The target is a heavy metal transporter from Allomuricauda, or possibly one domain of it.

Target sequence: MMATIEIQNLNCGGCANSIKKNLEKLEGVSKIQVNVEKSEVMFEPASELHVEKAKESLKGLGYPAIDDANSISSKARSYMSCATGRLLQH

Starting nanobody (VHH), numbered sequentially along the chain: QVQLVESGGGLVQAGGSLRLSCAASGRTFSINAMGWFRQAPGKEREFVAAIRWRRGSTYYADSVKGRFTISRDNAKNTVYLQMNSLKPEDTAVYYCAAARRVPIFIGDSDEYDYWGQGTQVTVSS

Co-folded model of the target and the binder:
Amino acid sequence: MMATIEIQNLNCGGCANSIKKNLEKLEGVSKIQVNVEKSEVMFEPASELHVEKAKESLKGLGYPAIDDANSISSKARSYMSCATGRLLQH
Amino acid sequence: QVQLVESGGGLVQAGGSLRLSCAASGRTFSINAMGWFRQAPGKEREFVAAIRWRRGSTYYADSVKGRFTISRDNAKNTVYLQMNSLKPEDTAVYYCAAARRVPIFIGDSDEYDYWGQGTQVTVSS
């Protein structure tokens, strides 16, 4: 299961290496890919907690997620999925 | 709040092409991604393609890469799925979906809040 985070302020390939090196330090974050043209960071998280830890690390590096202010992570919406998924089955 | 209306499904011979459309109406300012899922009889719904609204980034399931293209017309709040080189394995009901939040797990149907009624695509051999 690959997570994709659209981030702000990503303008060059050198920034991509910095992002990758810093995220590699995190537990539970693997298969890290950075796409400068799409302004995206992709990775395989061990859990939802690790998605949030990655977002915080990116924010600390100056690359906050596009919806970071007041956002509820898309994975948290997935926890509402039992009821929501049944409503969407049509 | 948001209604999705699909069109363009039908019967086509293997190797042929179809173009699906999905028009969004209502409170469309809240949409941050749109995409297509499909479900064949007896199978789980699977991701096909998606497009992020702000930058227009596109994403595809491995099974359709190189054959399908998702695109959008922002002025009409419409997304399209151009399906080329169709195979019998592409036979399914295709659903348009829209997300209010920027999806983190783009291929996960639970990330999408609004769904169309589905349109049948049948590919004969």
């Amino acid at each position: 299961m690959m997570a994709t985070i659209e981030i702000q302020n990503l303008n060059c390939g050198g920034c991509a290496n910095s992002i990758k090196k810093n995220l590699e330090k995190l537990e539970g974050v693997s298969k890290i890919q950075v796409n400068v043209e799409k302004s995206e960071v992709m990775f395989e998280p061990a859990s939802e907690l690790h998605v949030e830890k990655a977002k915080e690390s990116l924010k600390g590096l100056g690359y906050p997620a596009i919806d970071d202010a007041n956002s509820i992570s898309s994975k948290a919406r997935s926890y509402m999925s039992c009821a929501t998924g049944r409503l969407l089955q049509h | 709040q948001v209604q999705l209306v699909e069109s363009g499904g039908g019967l086509v011979q293997a190797g042929g092409s179809l173009r699906l459309s999905c028009a969004a109406s209502g409170r469309t300012f809240s949409i941050n991604a749109m995409g297509w899922f499909r479900q064949a009889p007896g199978k789980e719904r699977e991701f096909v393609a998606a497009i992020r609204w702000r930058r227009g980034s596109t994403y595809y399931a491995d099974s359709v890469k190189g054959r399908f293209t998702i695109s959008r017309d922002n002025a009409k709040n419409t997304v399209y799925l151009q399906m080329n080189s169709l195979k019998p394995e592409d036979t399914a009901v295709y659903y348009c979906a829209a997300a209010r939040r920027v999806p983190i797990f783009i291929g996960d149907s639970d990330e999408y809040d609004y769904w169309g009624q589905g349109t049948q695509v049948t590919v004969s051999s």

All structures and binding effects described here are inferred by computation, not observed in experiments.

## Variant 1

Problem: How does R55Y, in the binder's CDR2, affect the starting design?

Solution: The modelled interface deteriorates. Arg55 forms a salt bridge with the target's Glu6, which neutral tyrosine cannot do, and the variant has no reliable binding pose. The starting sequence remains the working design.

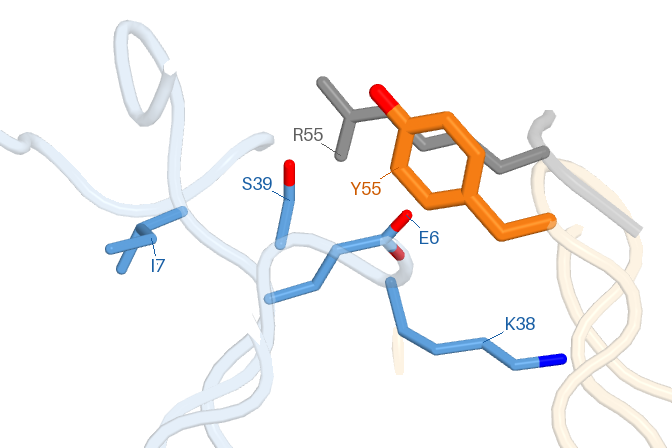
R55Y near target Glu6, Ile7, Lys38 and Ser39, with the old side chain gray, the new one orange and target residues blue. The close-ups each come from a single predicted structure, whose polar contacts are dashed; some don't hold up in repeat predictions, and the text doesn't count them.

## Variant 2

Problem: What follows from I106G/Y112V, both in CDR3?

Solution: The pair is predicted to be harmful and is dropped. Ile106 rests against the target's Thr4, whereas Tyr112 has no lasting target contact. The variant cannot be placed confidently. Glycine may remove support and loosen the loop, but either edit could be responsible.

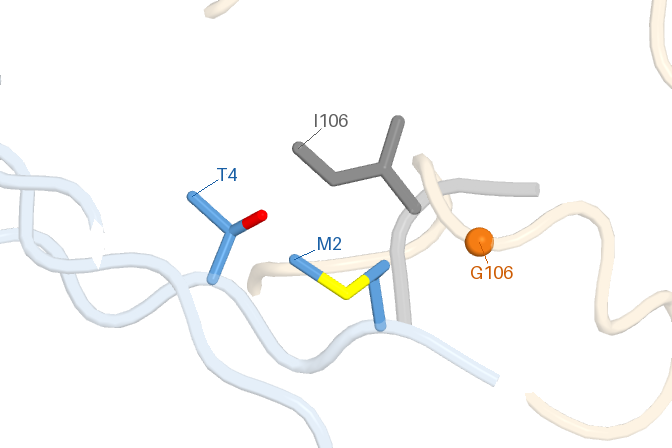
I106G, overlaid on the earlier design's pose, with target Met2 and Thr4.

## Variant 3

Problem: What does R100Y do in CDR3?

Solution: The modelled interface improves, and R100Y joins the working design. Neither side chain touches the target consistently, and the binder's Arg52 loses its hydrogen bond to the backbone of target Thr4, so the contacts do not explain the gain.

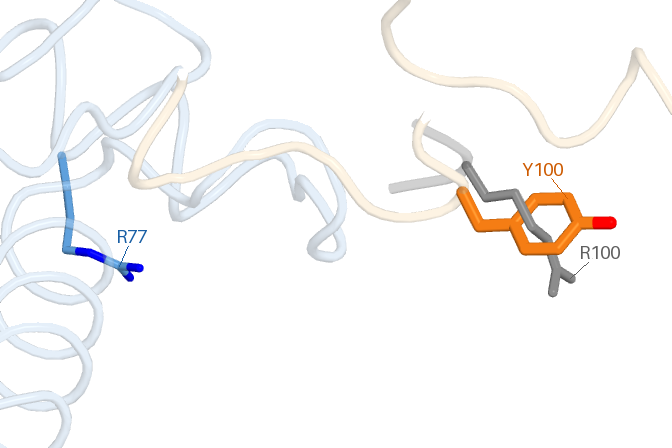
R100Y with target Arg77.

## Variant 4

Problem: How does T58S/I106L, spanning CDR2 and CDR3, fare?

Solution: These conservative edits are predicted to be harmful and are discarded. Ser58 keeps the backbone hydrogen bond to target Lys38, and Leu106 still lies against Thr4. However, the binder's Arg55 gives up packing with Glu6 and a hydrogen bond to the Ile7 backbone, gaining one to Ser39. That shift may matter, but cannot be assigned to one edit.

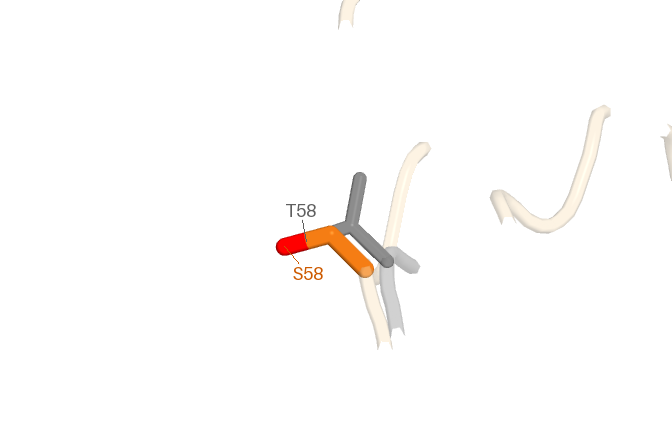
T58S, with no target residue close enough to draw.

## Variant 5

Problem: What happens with R52N/I104E, in CDR2 and CDR3?

Solution: The modelled interface deteriorates sharply, so neither edit is kept. Arg52 forms salt bridges with the target's Glu6 and Glu40. Ile104 sits against Ala3 and Val51 and pairs backbone to backbone with Thr4. No dependable pose remains. Removing a charge partner and putting an acid against nonpolar residues could both contribute.

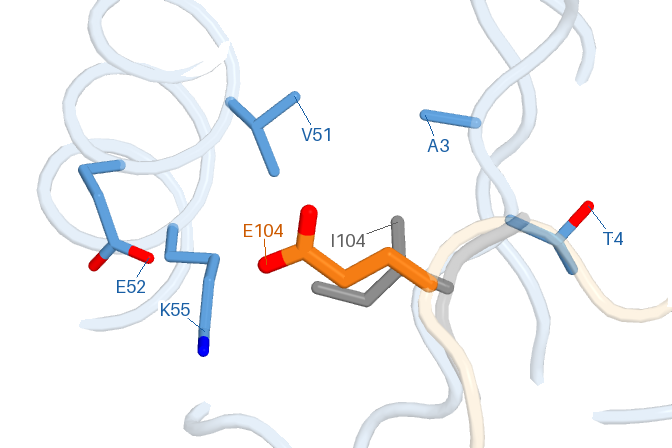
I104E, overlaid on the earlier design's pose, with target Ala3, Thr4, Val51, Glu52 and Lys55.

## Variant 6

Problem: What is the effect of P103V in CDR3?

Solution: This edit is predicted to be helpful and enters the working design. Proline and valine both only graze target Thr4, so direct contacts offer no explanation. Valine favors extended backbones and might help neighboring Ile104 pair with the target's strand.

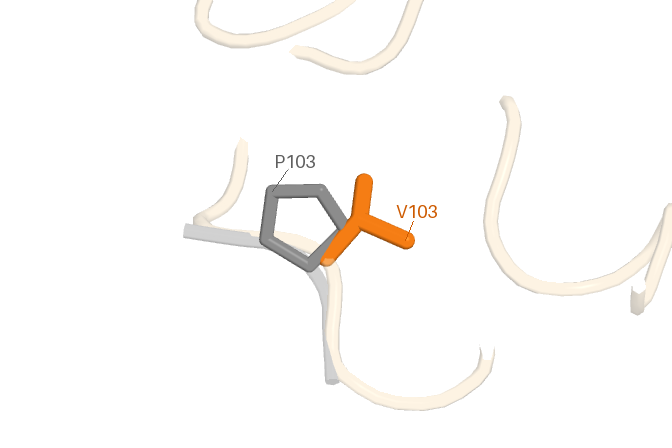
P103V, with no target residue near enough to show.

## Variant 7

Problem: How does the design respond to R52I in CDR2?

Solution: A large loss in predicted binding rules it out. Arg52 lies along target Glu6, forms a salt bridge with it and, in the working design, again hydrogen bonds to the Thr4 backbone. With isoleucine, the pose becomes uncertain. This single edit suggests that nonpolar bulk cannot replace arginine's reach, charge and hydrogen bonding.

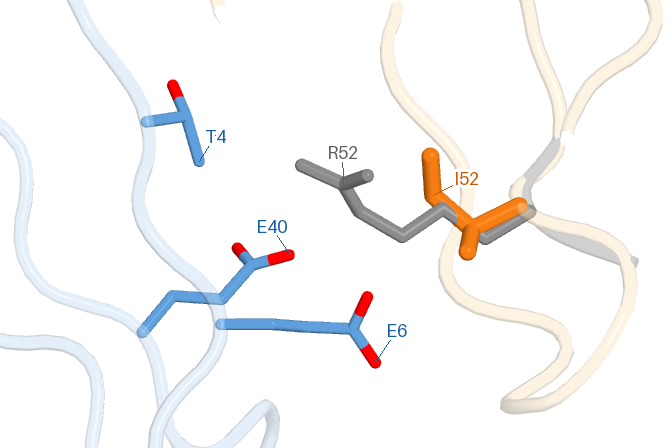
R52I, overlaid on the earlier design's pose, with target Thr4, Glu6 and Glu40.

## Variant 8

Problem: What does R55N do in CDR2?

Solution: The modelled interface deteriorates, and Arg55 stays. Arginine provides packing and a salt bridge with target Glu6, plus a hydrogen bond to the Ile7 backbone. The shorter asparagine only hydrogen bonds to Glu6. The binder's Arg54 picks up a salt bridge to Glu6, apparently without compensating.

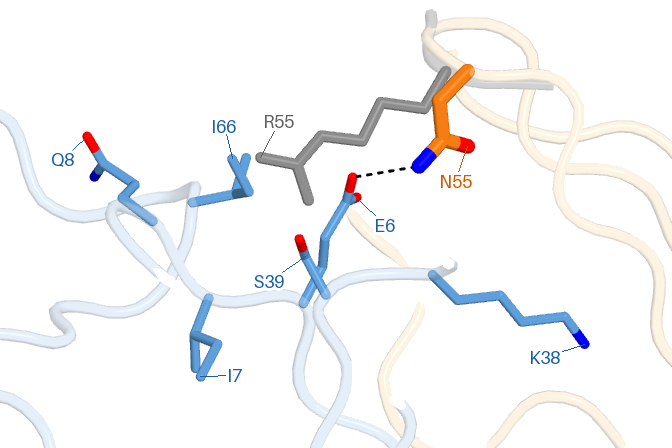
R55N among target Glu6, Ile7, Gln8, Lys38, Ser39 and Ile66.

## Variant 9

Problem: How does S57N/V102Y, in CDR2 and CDR3, compare?

Solution: The modelled interface improves, and both edits are carried forward. Ser57 simply rests against target Lys38; Asn57 also hydrogen bonds to that residue's backbone and to Glu6. Val102 touches Ile66; Tyr102 also lies against Glu6 and hydrogen bonds to its side chain and backbone.

Elsewhere in the binder, Arg54 gains a hydrogen bond to the Ile66 backbone, Arg55 meets Ile66 and Tyr59 meets Thr4. The salt bridges from Arg52 to Glu40 and from Arg55 to Glu6 disappear. The richer network probably outweighs those losses, though each edit's share is unknown.

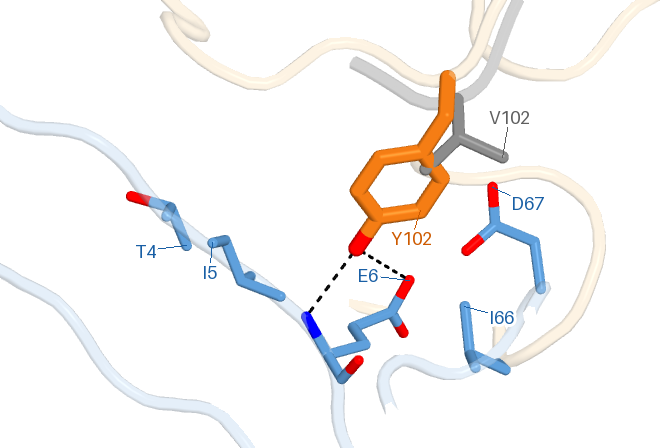
V102Y with target Thr4, Ile5, Glu6, Ile66 and Asp67.

## Variant 10

Problem: What comes of N57R/I104S, in CDR2 and CDR3?

Solution: The pair is predicted to be very harmful and is rejected. Asn57 links target Glu6 and Lys38, while Ile104 covers Ala3 and Val51. The variant finds no convincing pose. Arginine may be crowded or repelled beside Lys38, and serine offers little nonpolar surface, but these effects are not separated.

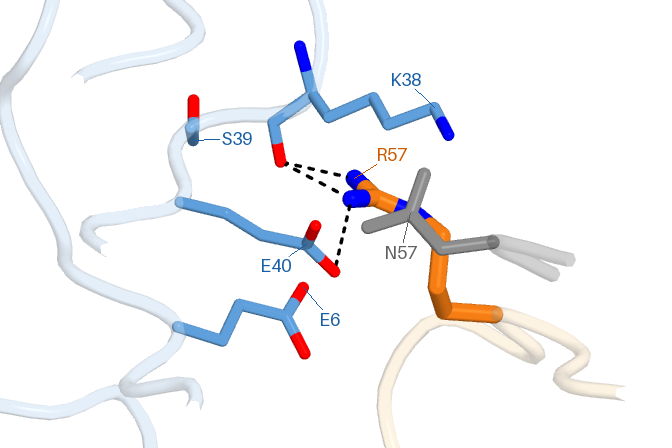
N57R near target Glu6, Lys38, Ser39 and Glu40.

## Variant 11

Problem: How does R52N/Y102F, in CDR2 and CDR3, turn out?

Solution: Predicted binding falls steeply, leaving the working design unchanged. Arg52 and Tyr102 both engage target Glu6. Asparagine lacks the charge for a salt bridge, phenylalanine lacks the hydrogen-bonding hydroxyl, and no trustworthy pose emerges. Since replacing Arg52 alone is already costly in variant 7, the hydroxyl's importance remains open.

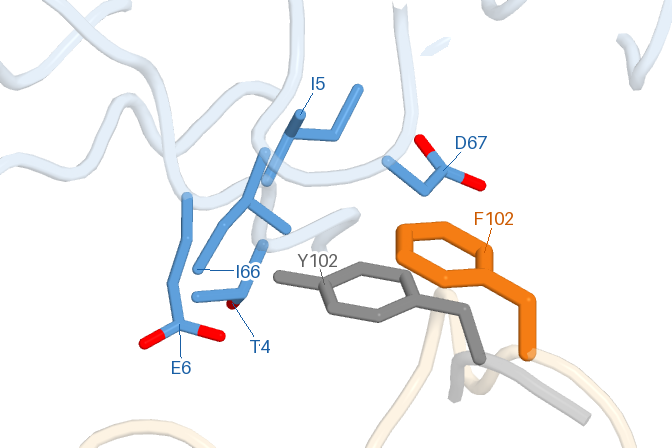
Y102F, overlaid on the earlier design's pose, with target Thr4, Ile5, Glu6, Ile66 and Asp67.

## Variant 12

Problem: What is the result of R55L in CDR2?

Solution: Leucine is predicted to be harmful and is not adopted. It preserves arginine's packing with target Glu6 and Ile66, but loses the hydrogen bonds to the Ile7 and Ser39 backbones. Taken with the tyrosine and asparagine results, this suggests the position needs a long, flexible hydrogen bond donor.

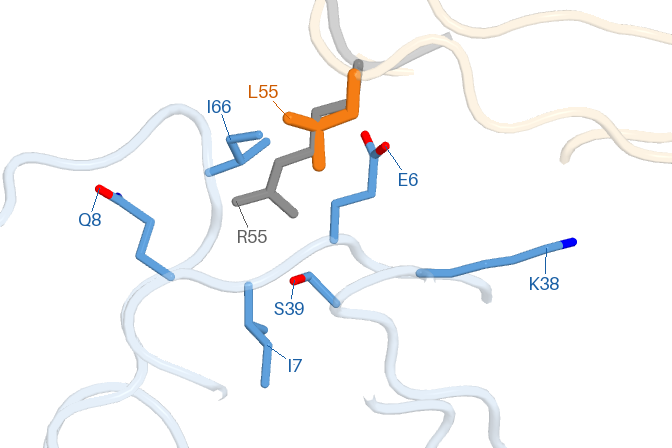
R55L among target Glu6, Ile7, Gln8, Lys38, Ser39 and Ile66.

## Variant 13

Problem: What does F29D/T58E, in CDR1 and CDR2, change?

Solution: The pair is predicted to be harmless but brings no clear gain, so it is not kept. Position 29 has no persistent target contact with either residue. Glu58 retains the hydrogen bond to target Lys38, plausibly because that bond uses the binder's backbone.

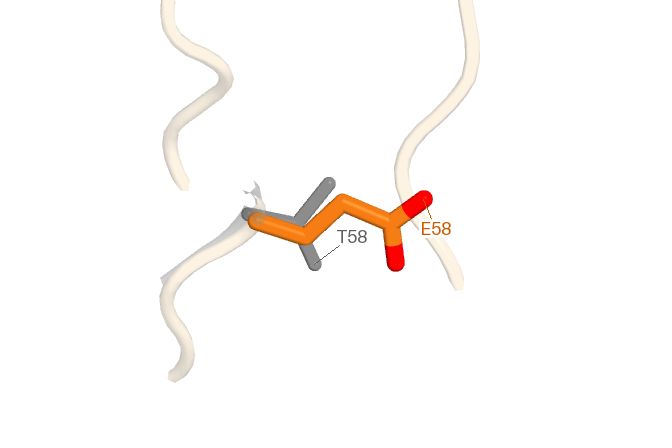
T58E, with no target residue within drawing range.

## Variant 14

Problem: How does I106M in CDR3 fare?

Solution: The modelled interface deteriorates greatly, and Ile106 stays. Both side chains merely brush target Thr4. The binder's Arg54 loses its hydrogen bond to the Ile66 backbone, while Arg55 gains a salt bridge to Glu6 and Asn57 a hydrogen bond to Glu40. These shifts hardly explain so large a loss; isoleucine's branched shape may support the loop.

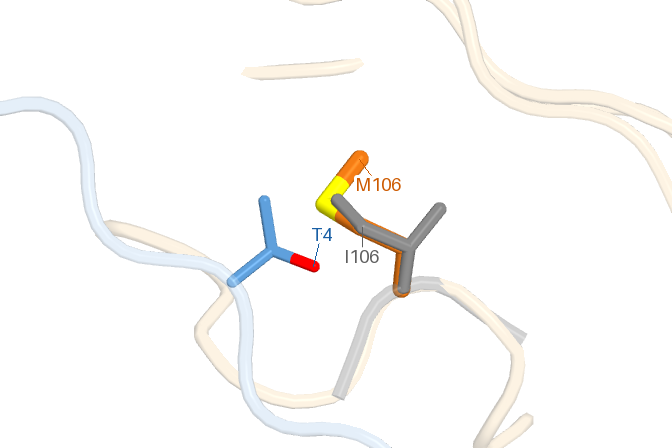
I106M beside target Thr4.

## Variant 15

Problem: What follows from R52Q/Y59T, both in CDR2?

Solution: Modelled binding suffers heavily, and both edits are set aside. Arg52 engages target Thr4 and Glu6, while Tyr59 leans on Thr4 and hydrogen bonds to Glu40. The variant lacks a credible pose. Glutamine is uncharged and threonine probably too short, but the cost of Y59T alone is unknown.

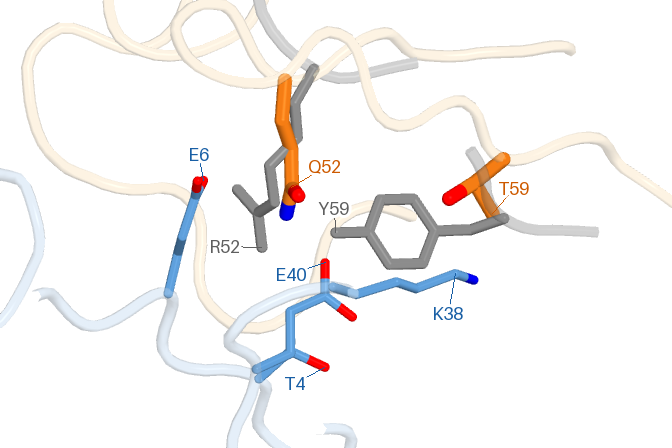
R52Q/Y59T, overlaid on the earlier design's pose, with target Thr4, Glu6, Lys38 and Glu40.

## Variant 16

Problem: What does Y102A do in CDR3?

Solution: The edit is predicted to be harmful, so Tyr102 is retained. Alanine touches target Asp67 but loses tyrosine's hydrogen bonds to Glu6 and its packing with Glu6 and Ile66. The binder's Arg55 lets go of Ile66 and the Ser39 backbone, and Asn57 switches its hydrogen bond from Glu6 to Glu40. Salt bridges from Arg52 to Glu40 and Arg55 to Glu6 return, yet seem unable to replace the network around tyrosine.

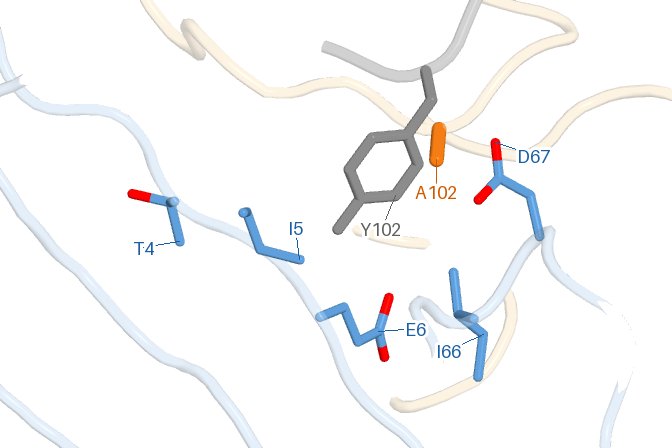
Y102A with target Thr4, Ile5, Glu6, Ile66 and Asp67.

## The resulting design

The best design is variant 9, carrying S57N/R100Y/V102Y/P103V. It has a confidently modelled interface and is predicted to bind far better than the start.

Final sequence: QVQLVESGGGLVQAGGSLRLSCAASGRTFSINAMGWFRQAPGKEREFVAAIRWRRGNTYYADSVKGRFTISRDNAKNTVYLQMNSLKPEDTAVYYCAAAYRYVIFIGDSDEYDYWGQGTQVTVSS

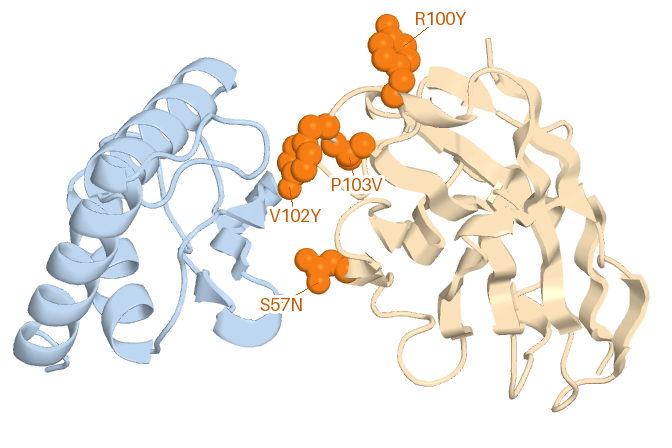
The final complex, with the target pale blue, the binder pale orange and side chains that differ from the start as orange spheres.

## What the target wants

The predictions favor a binder that surrounds Glu6, on a target strand, with charge, hydrogen bonds and packing. That means arginine at binder position 52 for the salt bridge, arginine at 55 to reach the target backbone, and tyrosine at 102 to span Glu6 and Ile66. Asn57, adopted together with Tyr102, links Glu6 to Lys38.

Further along the strand, the model places nonpolar Ile104 against target Ala3 and Val51, its backbone paired with Thr4. The binder's Tyr59 reaches Thr4 and Glu40. Both positions are edited only alongside others, so their preferences are less certain. Untested binder contacts include Arg54 with Ile66, Phe105 with the target's N-terminus and Pro45, and Asp108 with Met1.

Tyr100, Val103 and Ile106 are also favored despite little direct contact, while positions 29 and 58 appear to tolerate acidic residues. The predictions argue against replacing Arg52, Arg55 or Ile106, shrinking Tyr102 to alanine, and probably making position 104 polar. Extra salt bridges alone do not ensure a better modelled interface.